# Designing a minibinder against a DsrE family protein

A methionine on a helix of the target, a DsrE family protein from Rhodobacterales, offers a flexible, nonpolar side chain to an approaching partner. Alanines, a valine and a leucine extend this surface, while two arginines and several polar residues give other parts of the site a different chemistry.

Target sequence: MSRFLVQIHTGPEDPDKVTLGALIAAEAARAGHAVTLFLAGDGVENLAPGRPATVIGRGTGVLADHLAALGAAGGTICVSRLSLQGRGLDPAILADLGTPAQLATPAMLVALADAADTCLGY

Starting design, a minibinder of 76 residues: SAKDRAISKIDRLIEAARKGSIRMMADVAPEPIEEPEKYEEAERVISEAIELVLAGEGKRAARLLESLRRRVAAQQ

In silico complex, binder last:
Amino acid sequence: MSRFLVQIHTGPEDPDKVTLGALIAAEAARAGHAVTLFLAGDGVENLAPGRPATVIGRGTGVLADHLAALGAAGGTICVSRLSLQGRGLDPAILADLGTPAQLATPAMLVALADAADTCLGY
Amino acid sequence: SAKDRAISKIDRLIEAARKGSIRMMADVAPEPIEEPEKYEEAERVISEAIELVLAGEGKRAARLLESLRRRVAAQQ
Repeated sequence: MSRFLVQIHTGPEDPDKVTLGALIAAEAARAGHAVTLFLAGDGVENLAPGRPATVIGRGTGVLADHLAALGAAGGTICVSRLSLQGRGLDPAILADLGTPAQLATPAMLVALADAADTCLGY
Repeated sequence: SAKDRAISKIDRLIEAARKGSIRMMADVAPEPIEEPEKYEEAERVISEAIELVLAGEGKRAARLLESLRRRVAAQQ
């Protein structure tokens, strides 16, 4: 049992990278690790309304399915408020995500990284 | 209830802040607050508390969270 921080900075322009990161987060949570998936930078664009269902990797599945699997396995999802703001995305879109998610700050990311046993970046 | 769960989260954050423990903060802080539109202030205050703990000001962080707890407990 360990703490995972999985960061997704890649936007929907590279769905293979995005879905791989989300898949690994969900698999780590299923294995019993404490997992936070942190979306920041262009990674927050994957969460635009309807977008998670359309981000599909070659052999790595659908983003929406991985987010739901992560939540069902007890993982948490954090979304950078600054990154949403900088891209004109309304934080209220998190309410429609279908899986619980929390707005987060750079201080939250530093705390998560400081506490993590494993950090993975996508 | 969503209120009771928010208070429980804040209580655990107060304990973490009093101990100055980043690890304890990181365990609790990513848990989503149900009905986020109702508790938007809590997200901001929790973020500020994390900043204070990172700066070694855990007692200030705890006082900030204690004040938040009172306001959340008073909500209808």

The methionine is the target's M108. The binder's second helix sets I22, A26 and A29 against target A111, L112 and M108, respectively, and its third helix rests I50 on A107 and M108. In the loop between them, P30 and P32 meet target T76 and P100. Binder D27 and E43 form salt bridges with target R3 and R81.

All structures and outcomes here are computed rather than measured, so every statement about binding is a prediction from a modelled interface. Each step edits the best design so far and is compared with it.

Step 1. P32D makes the modelled interface deteriorate sharply. The binder's loop proline lies against target P100, and the variant has no reliable bound position from which to read new contacts. Aspartate probably costs both the nonpolar contact between the rings and the backbone restraint that proline supplies. The starting design is kept.

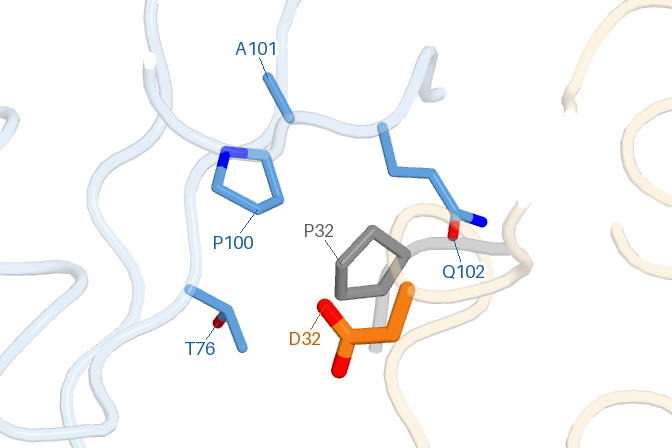
P32D is overlaid on the earlier pose near target T76, P100, A101 and Q102, with the old side chain gray, the new one orange and the target's residues blue. Throughout, dashed lines are the polar contacts of just the one model drawn; a bond that most other predictions lack is treated as absent in the text.

Step 2. With K9A/D27E, computed binding goes down. Alanine cannot make the side-chain hydrogen bond that K9, on the first helix, gives to target Q102. Glutamate keeps the charge that pairs D27 with target R3 but holds it one carbon farther out. The variant's placement is uncertain, and either edit could be responsible. Neither is retained.

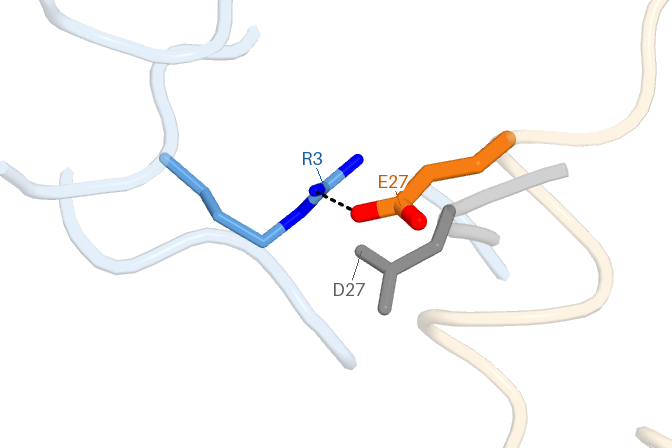
The D27E edit is shown with target R3.

Step 3. Predicted affinity is much lower for A26D, which is discarded. The alanine's methyl group, on the second helix, sits against target L112. No dependable pose emerges for the aspartate, but a likely explanation is that a carboxylate here would have to shed water with no polar partner to compensate.

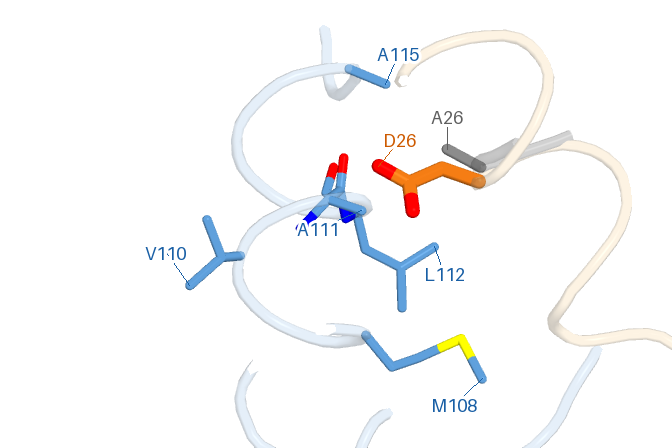
A26D is superimposed on the earlier pose beside target M108, V110, A111, L112 and A115.

Step 4. A29W/P32D is predicted to destabilize the complex. A bulky indole replaces the methyl group touching target M108, and the loop again loses the proline that meets P100. The new contacts cannot be assigned. Since P32D alone does more damage than this pair, the loss is no evidence against a larger residue at position 29. Both edits are dropped.

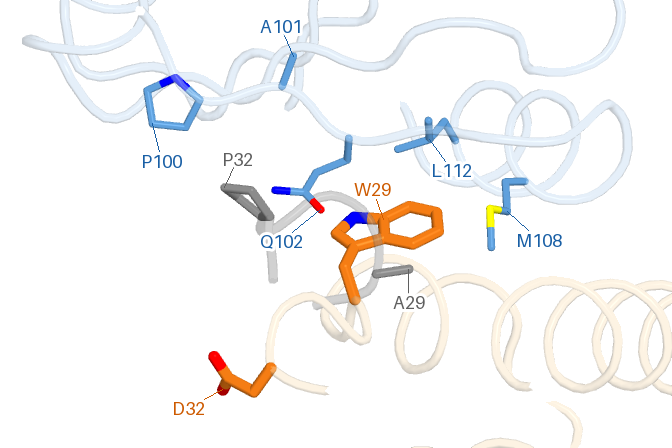
A29W and P32D appear with target P100, A101, Q102, M108 and L112.

Step 5. After I22G/I33P, the modelled interaction gets much weaker. Glycine removes the side chain covering target A111 and tends to loosen a helix. Proline constrains a loop position where I33 only grazes target Q102. Either could explain why the variant finds no settled pose, and the starting design stays.

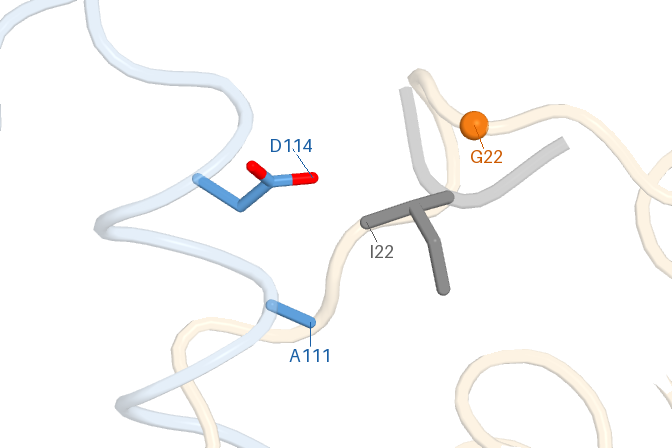
I22G is laid over the earlier pose next to target A111 and D114.

Step 6. E51D leaves computed binding essentially unchanged. The glutamate on the third helix leans on target A107, whereas the shorter aspartate scarcely reaches it. This suggests that the contact contributes little. With no clear gain, the edit is not adopted.

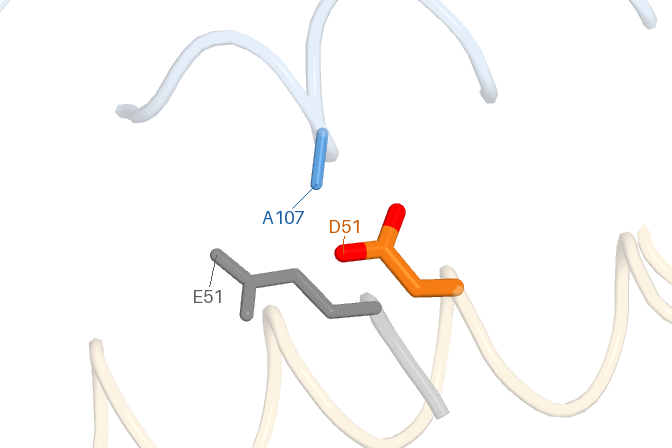
E51D is drawn beside target A107.

Step 7. P32S lowers predicted affinity steeply. Proline's contact with target P100 gives way to a complex whose arrangement is unresolved. Serine is neutral, so charge alone seems insufficient to explain step 1. Both results point to the loss of the proline ring, whether for its packing or its hold on the loop, and P32 stays.

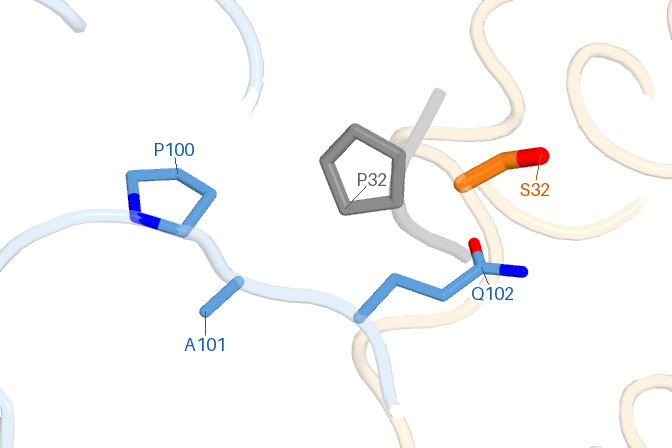
P32S is placed on the earlier pose with target P100, A101 and Q102.

Step 8. Under K9G/E43D, the modelled interface deteriorates badly. Glycine removes the side chain that bonds to target Q102. Aspartate shortens the third-helix acid that pairs with target R81 and lies along L103, perhaps leaving both out of reach. There is no trustworthy pose to check this against, and the two effects cannot be separated. The pair is set aside.

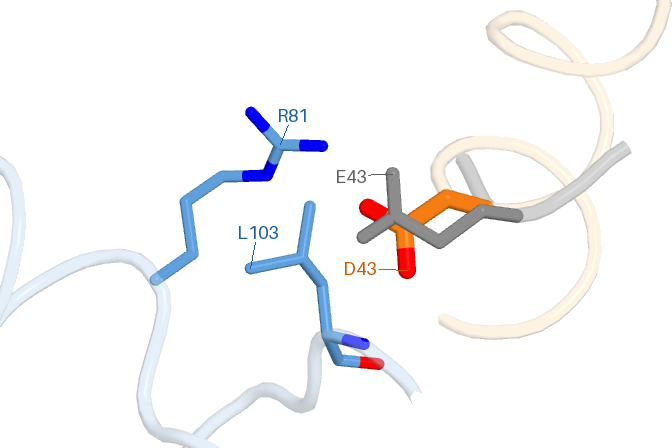
E43D is overlaid on the earlier pose near target R81 and L103.

Step 9. S47R/L54I sends computed binding far down and is rejected. On the third helix, S47 fits against target T105 and L54 against V110. Arginine may be too large for the serine's place, while isoleucine branches closer to the backbone than leucine. The variant's contacts are undetermined, and neither edit is tested alone.

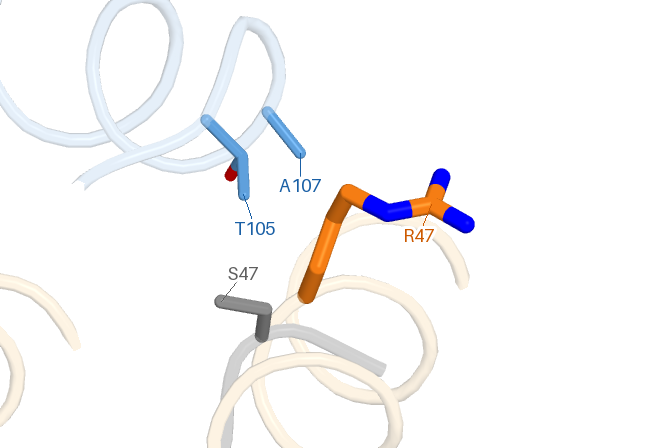
S47R is shown with target T105 and A107.

Step 10. With E31F, predicted affinity is about the same. The loop glutamate only brushes target T76 and Q102, while the phenylalanine variant makes a backbone hydrogen bond to Q102 and brings binder I46 against target M108. In exchange, K9 loses its bond to Q102, P32 leaves P100, and E43 leaves L103. Gains and losses appear to cancel, and the edit is not kept.

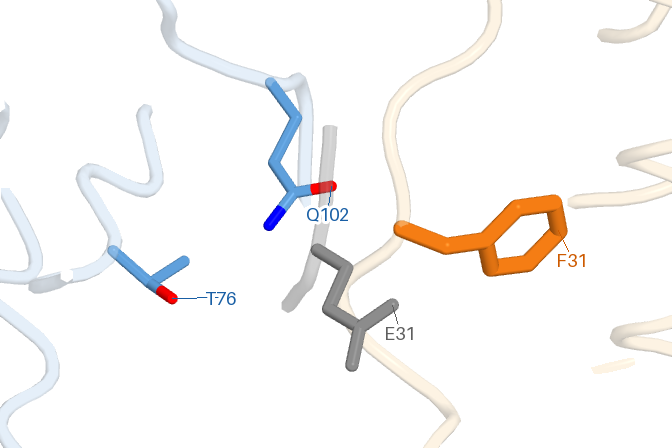
E31F appears alongside target T76 and Q102.

Step 11. E40Q is predicted to destabilize the complex severely. This third-helix glutamate has no persistent target contact in the starting design, and the variant cannot be placed reliably, so the contacts do not explain the result. A longer-range attraction to target R81 is one possibility. E40 is retained.

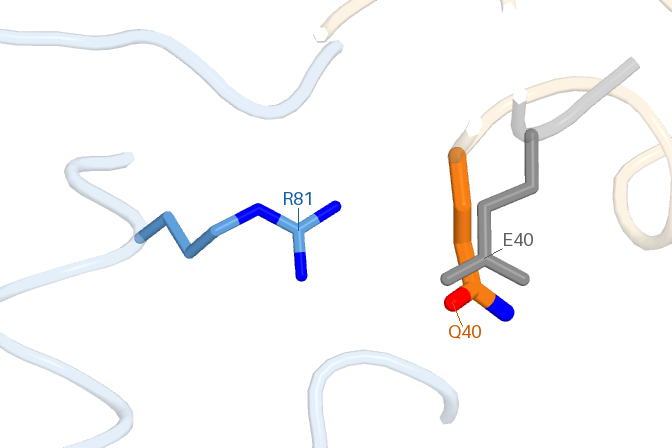
E40Q is superimposed on the earlier pose with target R81.

Step 12. E31K makes the modelled interaction far weaker. The glutamate's faint contacts with target T76 and Q102 offer little explanation, and the lysine variant has no well-defined pose. Because phenylalanine is tolerated, the trouble is more plausibly the added positive charge than the missing acid. The starting design remains the best so far.

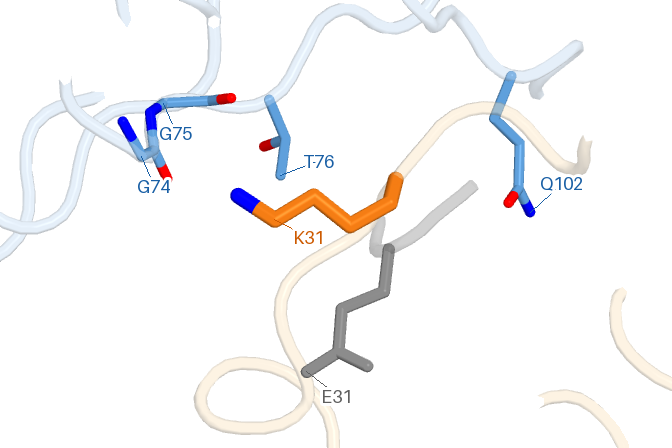
E31K is laid onto the earlier pose near target G74, G75, T76 and Q102.

Step 13. For K9H, computed binding goes down markedly. Lysine reaches from the first helix to hydrogen-bond with target Q102, and the shorter, mostly neutral histidine may be a poor substitute, although its contacts are unknown. That bond disappears in step 10 without a net penalty, so lysine's charge or its role within the binder may also matter. K9 stays.

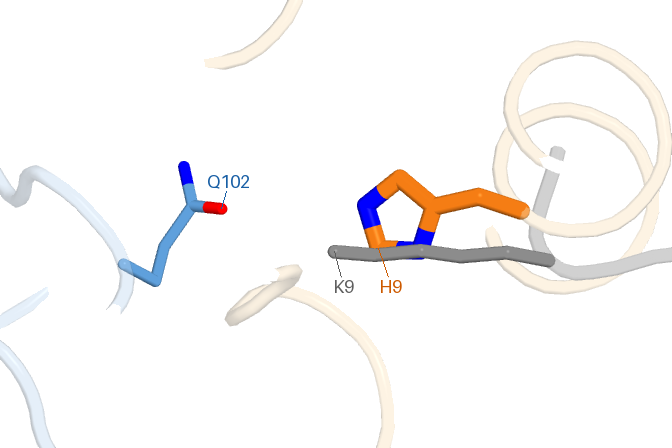
K9H is drawn with target Q102.

Step 14. D27G/P32D gives a much lower predicted affinity and is abandoned. It removes both the acid paired with target R3 and the ring resting on P100, leaving no credible bound arrangement. P32D already causes a large loss alone, so this step says little about position 27.

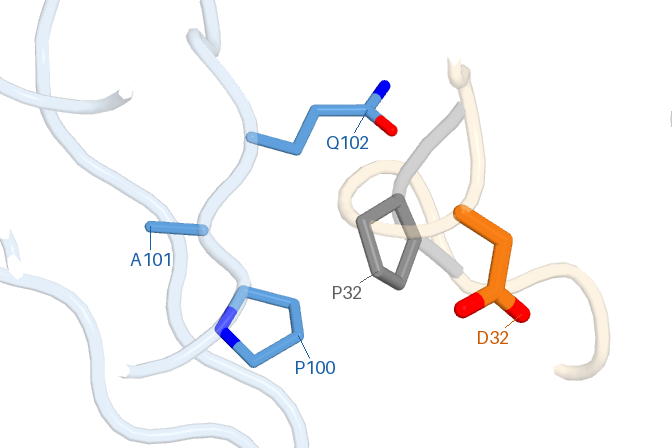
P32D is set on the earlier pose beside target P100, A101 and Q102.

Step 15. With E31M, the modelled interface improves. Methionine only skims target T76 and Q102, as glutamate does, but the neighbouring binder residue P30 now settles against target L112. The benefit therefore seems indirect: a flexible, uncharged side chain may let the loop sit closer to the nonpolar patch. E31M is carried forward in the new best design so far.

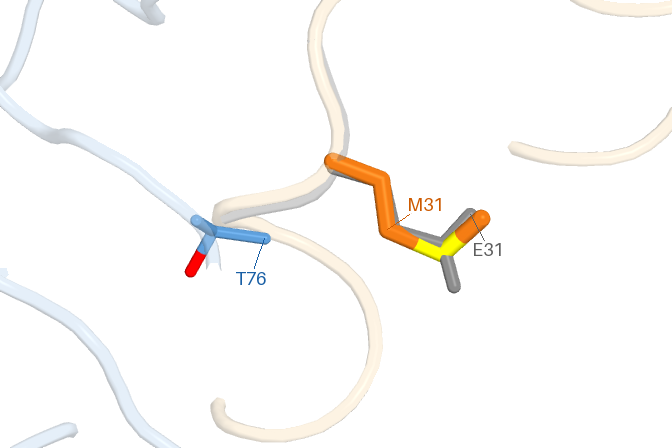
E31M is shown next to target T76.

Step 16. D27L, added to the E31M design, makes the modelled interaction much weaker. Leucine still touches target R3 but cannot form aspartate's salt bridge. Binder E43 gains a contact with target T105, while P30 parts from L112 and L54 from V110. The charge pair probably helps position the binder in a way that nonpolar contact cannot. D27 is kept.

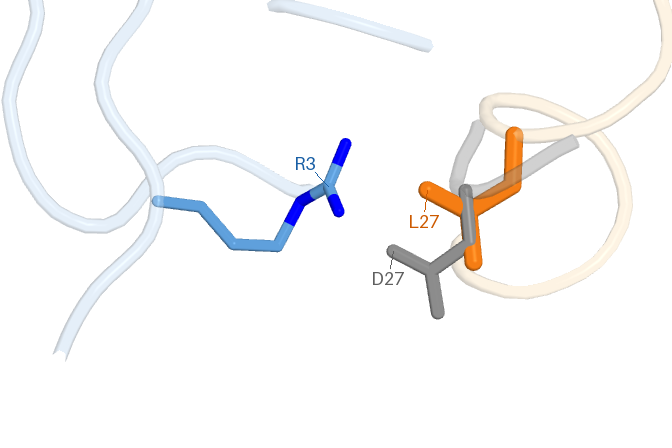
D27L appears with target R3.

Step 17. M31Q/E43R drives computed binding sharply down. Glutamine replaces the methionine at the fringe of target T76 and Q102, and arginine replaces the acid that contacts R81 and L103. Repulsion between the two arginines is a plausible cause, but the pose is uncertain and neither edit is isolated. The E31M design stands.

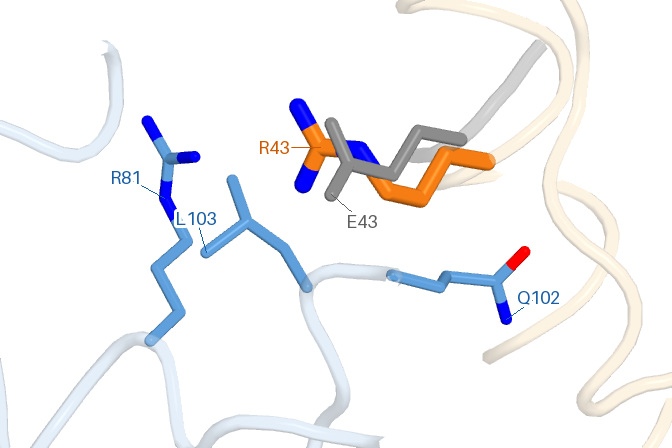
E43R is drawn among target R81, Q102 and L103.

Step 18. A29L/I46V is predicted to stabilize the complex greatly. Leucine keeps alanine's contact with target M108 and offers it more nonpolar surface. Position 46, on the third helix, has no lasting target contact before or after. Binder I50 now also reaches target A111, while packing is lost between P30 and C78, S47 and T105, and E51 and A107. Leucine may cover the methionine better while the smaller valine makes room within the binder, but the gain can only be credited to the pair. Both edits are kept.

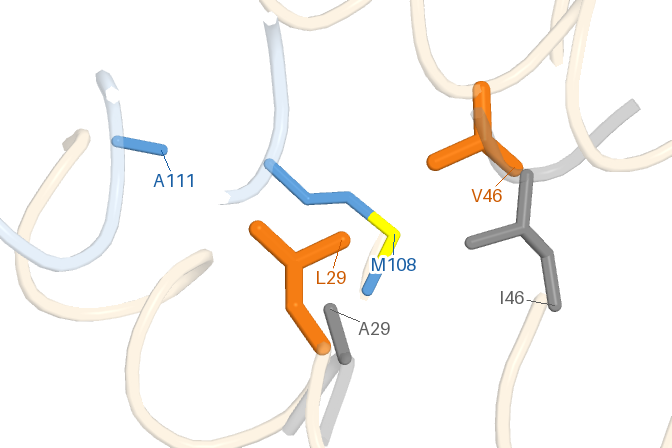
A29L and I46V are shown with target M108 and A111.

The best design overall is A29L/E31M/I46V, whose predicted affinity is far higher than that of the start and whose interface is modelled with confidence.

Final sequence: SAKDRAISKIDRLIEAARKGSIRMMADVLPMPIEEPEKYEEAERVVSEAIELVLAGEGKRAARLLESLRRRVAAQQ

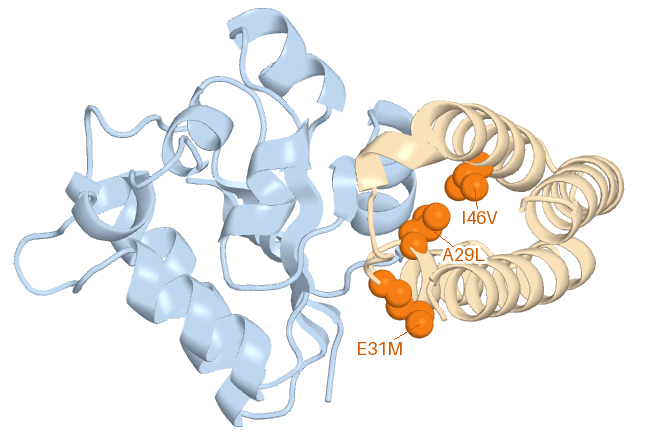
The whole final complex shows the target in pale blue, the binder in pale orange and the side chains that differ from the start as orange spheres.

For this target, the predictions favor nonpolar cover over the helix bearing M108. Binder I22 meets A111, A26 meets L112, L29 meets M108, and I50 spans A107, M108 and A111. Leucine at 29 is favored together with valine at 46. In the loop, P30 rests on target T76 and L112 and P32 on P100, with methionine the best of the residues tried between them.

Around this patch, the predictions favor acids facing the target's arginines: D27 at R3, and E43 with E40 at R81. In the final model, binder K9 and S47 hydrogen-bond to target Q102 and T105, while binder R23 bonds to the backbone of A115 and pairs with D117. The single edits to avoid are an acid at 26, leucine for the acid at 27, lysine at 31, aspartate or serine for the proline at 32, glutamine at 40 and histidine at 9. Glycine at 22, a shortened or reversed charge at 43 and arginine at 47 are also suspect, though each is tested only alongside another edit.